A binder for this site had to cover exposed aromatic rings while accommodating the charged side chains around them. Rings offer greasy surface to bury, but lysines and aspartates are costly to take out of water unless they find a polar partner. The target was a cold-shock DNA-binding protein from Blastocystis, possibly a single domain of it, and the binder was a helical miniprotein of 93 residues.

Target sequence: MFGLVKSVTSVVPRTAACLRYVYTGKCKWFNNKKGYGFIIPDPGSDLTTDIFVHQSSIKSSGFRFLKEGESVEFDVTDGQKGKVATNVTAPGGLAFNRVLV

Starting binder: ENEEDLLDEELFRTWWKIAEDIIEDAREALESSGDLEEVAREFEVKLESMFRAAKSMGLKRRRIERIRNKMRRNVREFSDLIRRVYERVMAES

Modelled complex:
Amino acid sequence: MFGLVKSVTSVVPRTAACLRYVYTGKCKWFNNKKGYGFIIPDPGSDLTTDIFVHQSSIKSSGFRFLKEGESVEFDVTDGQKGKVATNVTAPGGLAFNRVLV
Amino acid sequence: ENEEDLLDEELFRTWWKIAEDIIEDAREALESSGDLEEVAREFEVKLESMFRAAKSMGLKRRRIERIRNKMRRNVREFSDLIRRVYERVMAES
């Protein structure tokens, strides 16, 4: 494999200099009006349920929302409301680009 | 009064609101587009997410049943397809 060796699990290293893993998944649905939705984790992780995501956890240059089916990377935190997604980004750790055109 | 009761009440209020939102989303989608099969599919997906997550968070069974009853009452106003989807998800959850 030329270049960096890519992880083969559904949990991948986020940066080449950091061995901290993030989860991968897809937006199952997101209510733009209410600002929340759920992520369905990719197979092969220890996550066994859909993961709640609030718009405040989405890294975006503009509006904070997810599109159904959109690939995401995220952390999971145990909060008072159960497991929630944090640091939700596009693949590669990139903020979503939601600038209106 | 104790910490467990306060957490359970906060969880209940959160999931109650999510249930209301799912019903509202379905009603609005039917009114705007009328694509019954698409609305039913989206409703099923949202219900599955809600009840799977609510159970994993340890919401008490009595609270879950109250939410189920609320949603059952509201889906009476929808088409037979959406009502059957609701009943299928509830039987599985």
């Amino acid at each position: 494999m030329f270049g960096l060796v890519k992880s083969v699990t559904s949990v991948v290293p986020r940066t080449a200099a950091c061995l901290r893993y993030v989860y991968t998944g897809k937006c199952k649905w997101f209510n733009n009006k209410k600002g929340y939705g759920f992520i369905i984790p990719d197979p092969g992780s220890d996550l066994t349920t859909d993961i709640f995501v609030h718009q405040s956890s989405i890294k975006s240059s503009g509006f904070r929302f997810l599109k159904e089916g959109e690939s995401v990377e995220f952390d999971v935190t145990d909060g008072q409301k159960g497991k929630v997604a944090t640091n939700v980004t596009a693949p590669g750790g990139l903020a979503f680009n939601r600038v209106l055109v | 009064e104790n910490e467990e009761d306060l957490l359970d009440e906060e969880l209940f209020r959160t999931w109650w609101k999510i249930a209301e939102d799912i019903i509202e989303d379905a009603r609005e989608a039917l009114e705007s587009s009328g694509d019954l099969e698409e609305v039913a599919r989206e409703f099923e997906v949202k219900l599955e997410s809600m009840f799977r997550a609510a159970k994993s968070m340890g919401l008490k069974r009595r609270r879950i049943e109250r939410i189920r009853n609320k949603m059952r009452r509201n889906v009476r106003e929808f088409s037979d397809l959406i009502r059957r989807v609701y009943e299928r998800v509830m039987a599985e959850s």

The target's strands displayed W29, Y36, F38 and F52, with K28, K33, K34, D50 and the loop around K81 bordering them. The binder met this surface with its first two helices. Every structure here was computed, and every effect on binding was inferred from those models, with nothing measured. A script chose the swaps, making them each round on the best design so far.

## Round 1: position 18

Swapping I to Y at position 18 was predicted to impair binding. In the binder's first helix, I18 had rested against the target's Y36 and F52, whereas the variant could not be placed on the target with confidence. A long, rigid phenol may have been too much for a space that suited a compact aliphatic group. I18 stayed.

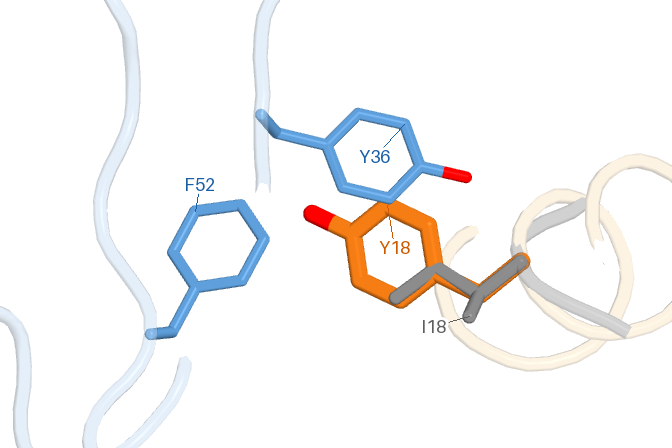
Binder I to Y at position 18, laid onto the earlier pose beside Y36 and F52, with the old side chain gray, the new one orange and target residues blue. Here and below, any dashes link polar atoms that lie close in one sampled model; the text goes by what most predictions agree on, which may be fewer bonds.

## Round 2: position 15

The calculation disfavored W to F at position 15. W15, also in the first helix, had lain against the target's F38, and with phenylalanine no reliable complex emerged. The swap removed both ring area and a hydrogen-bond donor, so aromatic character alone was apparently not enough. It was dropped.

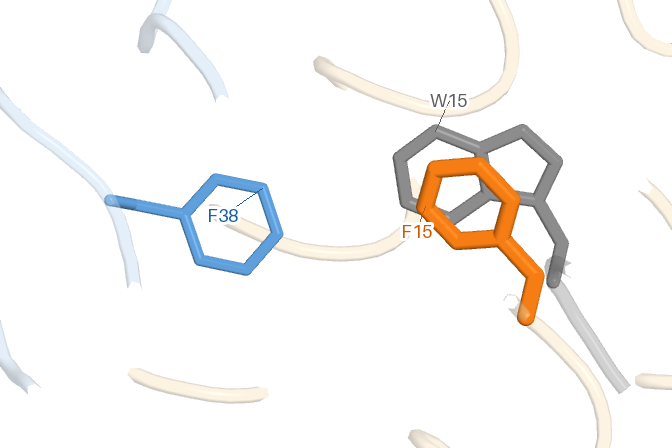
Binder W to F at position 15, with the target's F38.

## Round 3: position 46

K to E at position 46 was predicted to impair binding. From the second helix, K46 had leaned on the target's W29, but the glutamate variant had no dependable pose. A carboxylate is a poor partner for the electron-rich face of an indole, which may explain the result. K46 was retained.

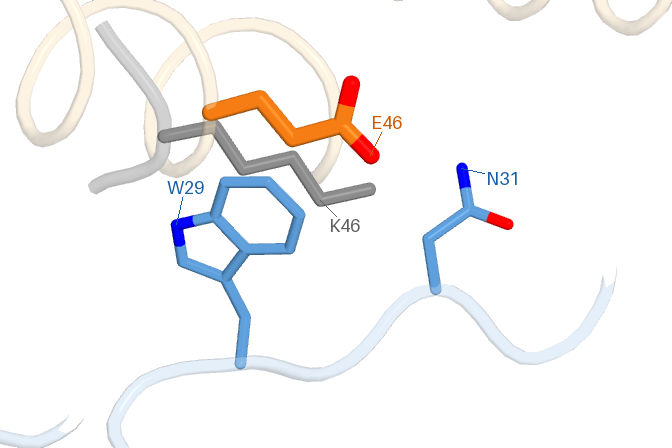
Binder K to E at position 46, with the target's W29 and N31.

## Round 4: positions 46, 48, 49 and 57

Four swaps came together, K to M at position 46, E to D at position 48, S to F at position 49 and M to E at position 57, and the calculation disfavored the set. Binder S49 had hydrogen-bonded to the target's K28, W29 and D50, which a phenylalanine side chain cannot do, and M57 had touched the target's K81 and G82. The variant's placement was uncertain, and no single swap could be blamed. None was kept.

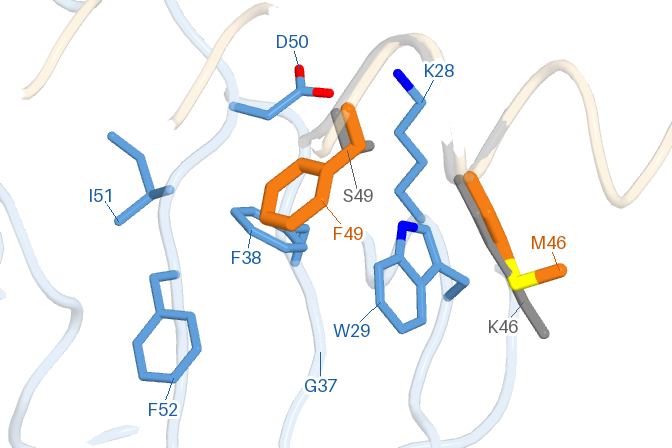
Binder S to F at position 49 and K to M at position 46, laid onto the earlier pose near target residues including K28, W29, F38 and D50.

## Round 5: position 48

E to Y at position 48 was predicted to impair binding severely. E48, in the second helix, had only grazed the target's K28 and D50, yet the tyrosine variant lost any convincing pose. Such light contacts did not explain so large an effect. The swap was discarded.

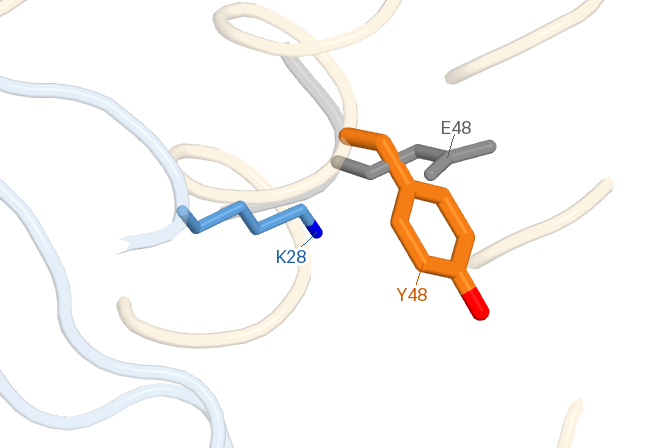
Binder E to Y at position 48, with the target's K28.

## Round 6: position 57

M to N at position 57 was predicted to improve binding greatly. Near the end of the second helix, methionine had rested on the target's K81 and G82. Asparagine gave up K81, stayed against G82 and added a hydrogen bond to the backbone of K83. A loop with available backbone groups plausibly suited a short amide better than a greasy chain. This became the best design so far.

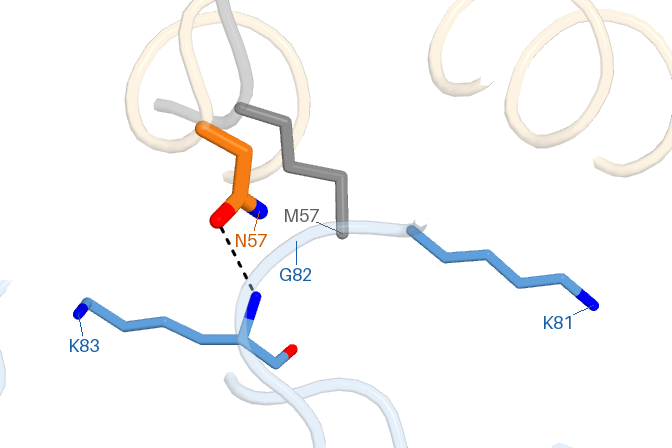
Binder M to N at position 57, with the target's K81, G82 and K83.

## Round 7: position 49

The calculation strongly disfavored S to H at position 49. Besides its hydrogen bonds to the target's K28, W29 and D50, the serine had fitted closely against W29, F38 and D50. With histidine, the model no longer settled on a complex. An imidazole can also form hydrogen bonds, so size and geometry were the likelier problem. S49 stayed.

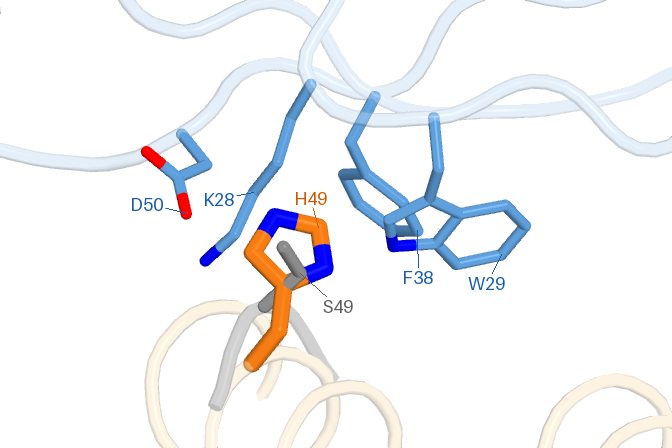
Binder S to H at position 49, with the target's K28, W29, F38 and D50.

## Round 8: position 15

W to Y at position 15 was strongly favored by the calculation. Where tryptophan had pressed on the target's F38, tyrosine only brushed F38 and K81, while binder I18 gained a contact with F38. The smaller ring may have let the helix settle differently. Size could not be the whole story, since phenylalanine had fared worse than tryptophan, albeit before N57 was present. The hydroxyl may have mattered, though no hydrogen bond to the target was seen. Y15 joined N57 in the best design so far.

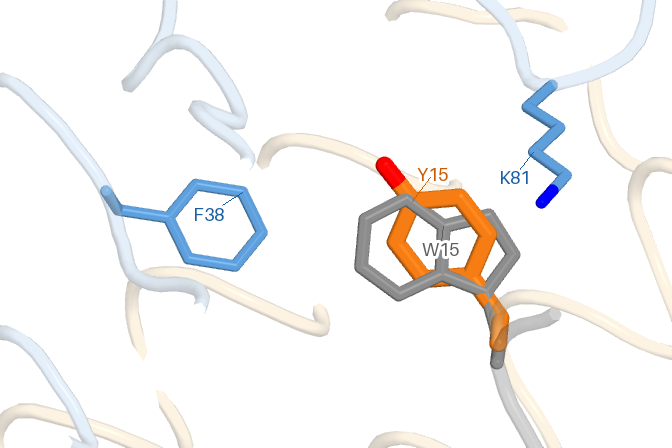
Binder W to Y at position 15, with the target's F38 and K81.

## Round 9: positions 14, 28, 48 and 49

Together, T to I at position 14, E to D at position 28, E to M at position 48 and S to Y at position 49 were predicted to impair binding badly. Binder T14 had touched the target's K81, and binder E28 had formed a salt bridge with K33. The variant yielded no trustworthy arrangement. Another ring in place of S49 was a reasonable suspect, given round 7, but the other swaps could have contributed. All were set aside.

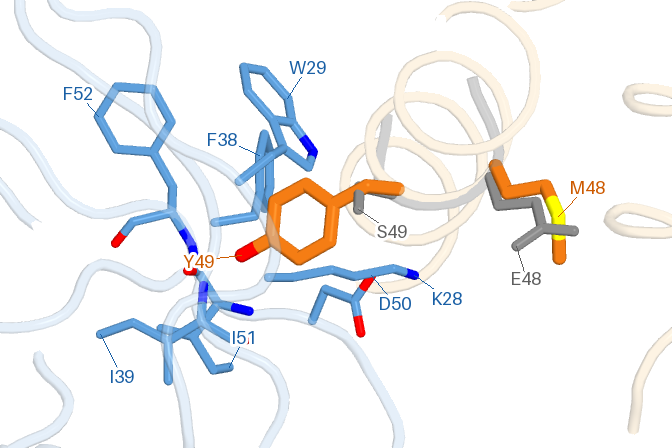
Binder S to Y at position 49 and E to M at position 48, laid onto the earlier pose near target residues including K28, W29, F38 and D50.

## Round 10: position 46

K to Q at position 46 left predicted binding about the same. Glutamine lay against the target's W29 just as lysine had. A positive charge therefore seemed dispensable, and the trouble with the similarly sized glutamate probably came from its negative charge. The best design so far was unchanged.

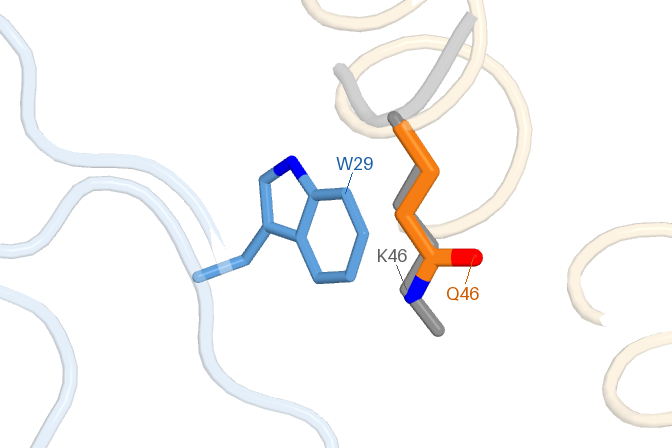
Binder K to Q at position 46, with the target's W29.

## Round 11: positions 7, 46, 48 and 70

The calculation favored the combination of L to R at position 7, K to Q at position 46, E to V at position 48 and K to E at position 70. Early in the first helix, L7 had touched the target's Q80, whereas arginine formed a salt bridge with D78. Q46 stayed on the target's W29, V48 skimmed K28, and position 70, in the third helix, made no lasting contact with either side chain.

Elsewhere, binder R52 gained a salt bridge with the target's D50, and I18 lost its contact with F38. The new charge pairs offered a plausible explanation, but the gain belonged to the group. All four swaps were carried forward.

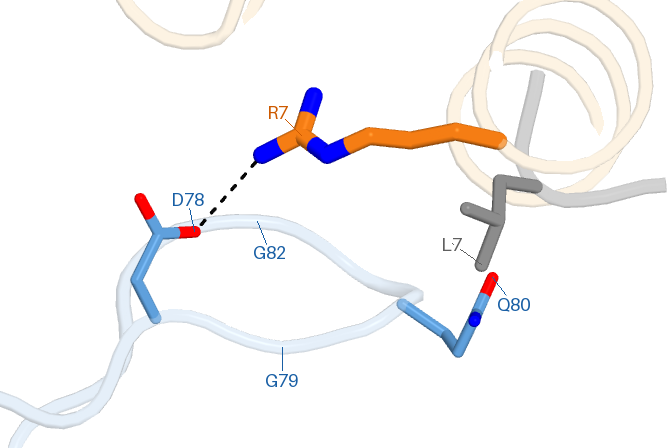
Binder L to R at position 7, with the target's D78, G79, Q80 and G82.

## Round 12: position 53

A large loss in binding was predicted for A to E at position 53. This second-helix alanine had sat against the target's F38, with its backbone hydrogen-bonded to T49. The glutamate variant could not be docked convincingly. It probably forced a larger, charged group into a tight spot beside a ring and near the target's acidic D50. A53 remained.

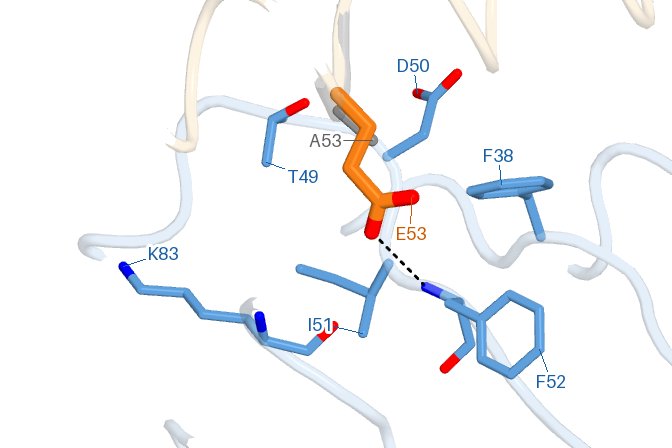
Binder A to E at position 53, with target residues including F38, T49 and D50.

## Round 13: position 11

L to I at position 11 made little difference to predicted binding. Isoleucine kept leucine's contact with the target's K81 and added G82, while binder T14 regained a contact with K81. Either aliphatic shape seemed adequate against this loop, and the extra contacts brought no clear benefit. L11 was kept.

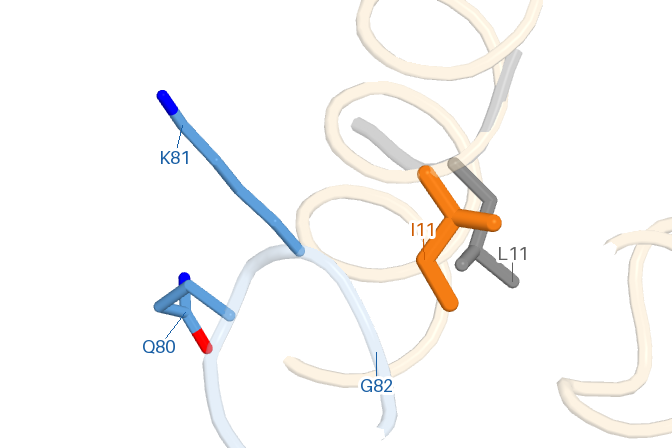
Binder L to I at position 11, with the target's Q80, K81 and G82.

## Round 14: position 52

The calculation was indifferent to R to S at position 52. In the second helix, arginine had touched the target's T49 and paired with D50, but had also stood near the positive K28. Serine preserved only the backbone hydrogen bond to T49. Losing an attraction and a repulsion together may have roughly cancelled out. R52 stayed.

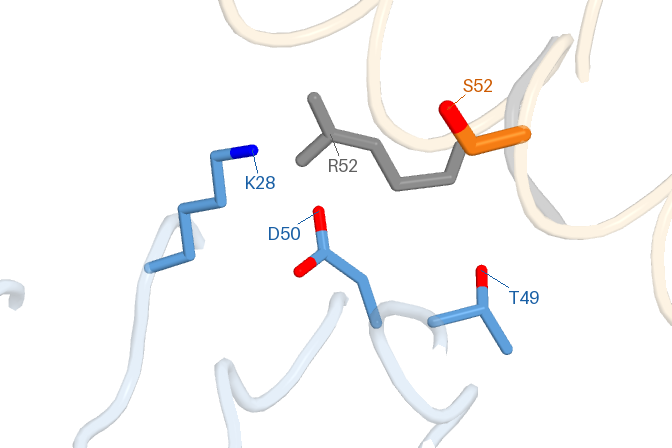
Binder R to S at position 52, with the target's K28, T49 and D50.

## Round 15: position 18

With I to V at position 18, predicted binding held about level. Valine still met the target's Y36 but no longer reached F52. Set beside the tyrosine result, this suggested that the position could spare a carbon more easily than it could accept a ring. The swap was not adopted.

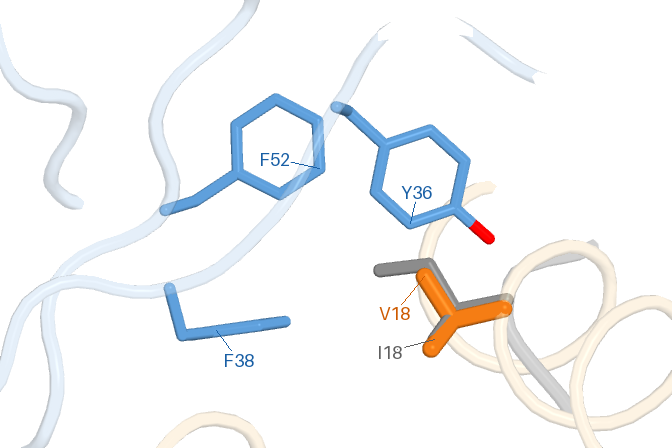
Binder I to V at position 18, with the target's Y36, F38 and F52.

## Round 16: positions 18, 49, 52 and 57

I to M at position 18, S to F at position 49, R to S at position 52 and N to H at position 57 were, as a set, heavily disfavored by the calculation. No credible pose remained. The swap at 52 had been harmless alone, but the others disturbed the binder's contacts with the target's aromatic patch, the network around S49 and the bond to the K83 backbone. Their shares could not be separated, and none was kept.

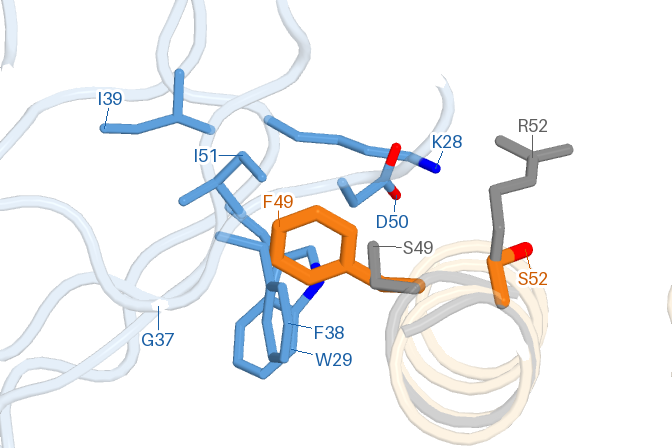
Binder S to F at position 49 and R to S at position 52, laid onto the earlier pose near target residues including K28, W29, F38 and D50.

## Round 17: positions 8, 10, 17 and 45

Combining D to Q at position 8, E to R at position 10, K to G at position 17 and V to T at position 45 left predicted binding essentially unchanged. Position 8 stayed clear of the target, R10 touched the target's Q80 as E10 had, and T45 took over valine's contact with K28. Glycine removed a positive charge near the target's K34. Binder T14 and I18 picked up K81 and F38 respectively, while R7 lost its salt bridge with D78. Gains and losses may have balanced, and the set was left behind.

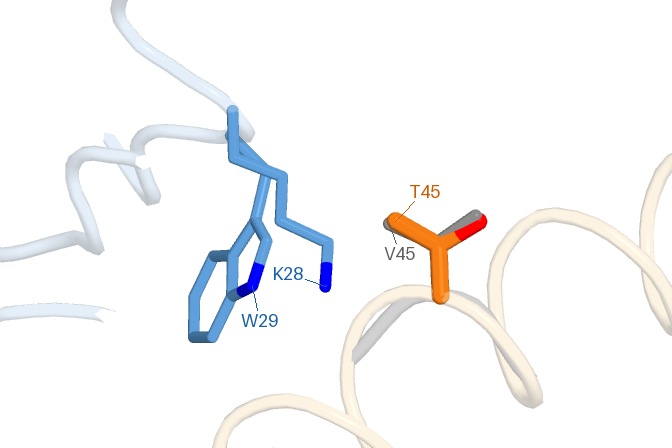
Binder V to T at position 45, with the target's K28 and W29.

## Round 18: position 10

E to K at position 10 was neither favored nor disfavored by the calculation. Lysine maintained the contact with the target's Q80 and added a hydrogen bond to it. At the edge of the interface, such a bond may be worth little more than the bonds to water it replaces. E10 remained.

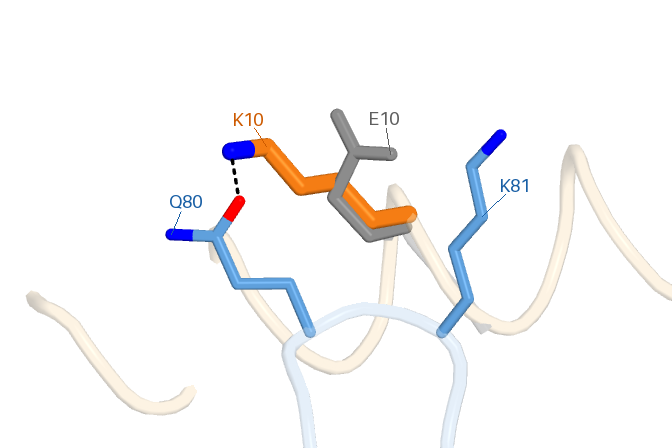
Binder E to K at position 10, with the target's Q80 and K81.

## Round 19: position 15

Y to H at position 15 was predicted to impair binding sharply. Tyrosine had made only glancing contact with the target's F38 and K81, yet the histidine variant had no well-defined pose. The contacts did not account for this. Tyrosine's combination of a large ring and a polar tip may have helped shape the binding face, in a way that neither histidine nor phenylalanine reproduced. Y15 stayed.

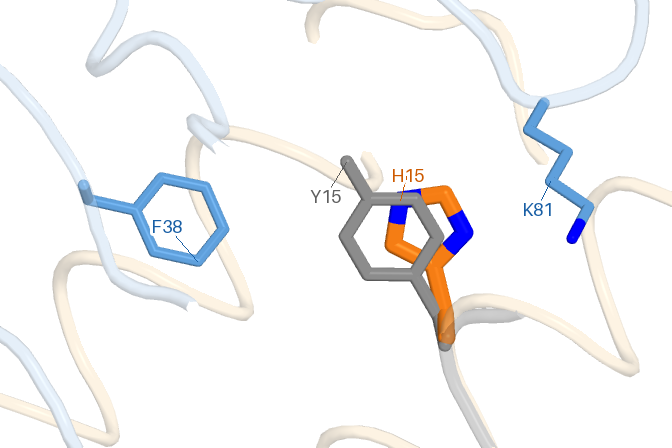
Binder Y to H at position 15, laid onto the earlier pose beside the target's F38 and K81.

## The design and its target

The best design overall came from round 11 and differed from the start by R7, Y15, Q46, V48, N57 and E70. Its interface was modelled with confidence, and it was predicted to bind far better than the starting design.

Final binder: ENEEDLRDEELFRTYWKIAEDIIEDAREALESSGDLEEVAREFEVQLVSMFRAAKSNGLKRRRIERIRNEMRRNVREFSDLIRRVYERVMAES

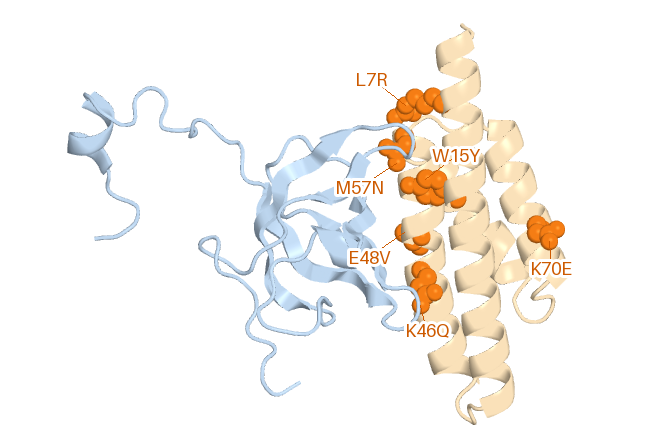
The whole final complex, with the target pale blue, the binder pale orange and the side chains that differ from the start as orange spheres.

At the center, the predictions favored small binder side chains against the target's rings: serine at 49 for its hydrogen bonds to K28, W29 and D50, alanine at 53 against F38, and isoleucine or valine at 18 against Y36. The largest predicted gains came from asparagine at 57, bonded to the K83 backbone, and tyrosine at 15, despite its light contact. Beside the target's W29, lysine or glutamine served equally at 46.

Around the rim, the modelled binder answered the target's K34 with D21 and E24, and K33 with its own E28, while D21 and D25 hydrogen-bonded to Y36 and N31. These residues were never varied alone. Arginine at 7 reached the target's D78 but was favored only within a group, and positions 10, 11 and 52 tolerated the substitutions tried singly.

The predictions argued against rings at binder positions 18, 48 and 49, glutamate at 46 or 53, and phenylalanine or histidine at 15. Overall, they favored a close fit over the aromatic patch and well-placed polar groups around it, rather than added bulk.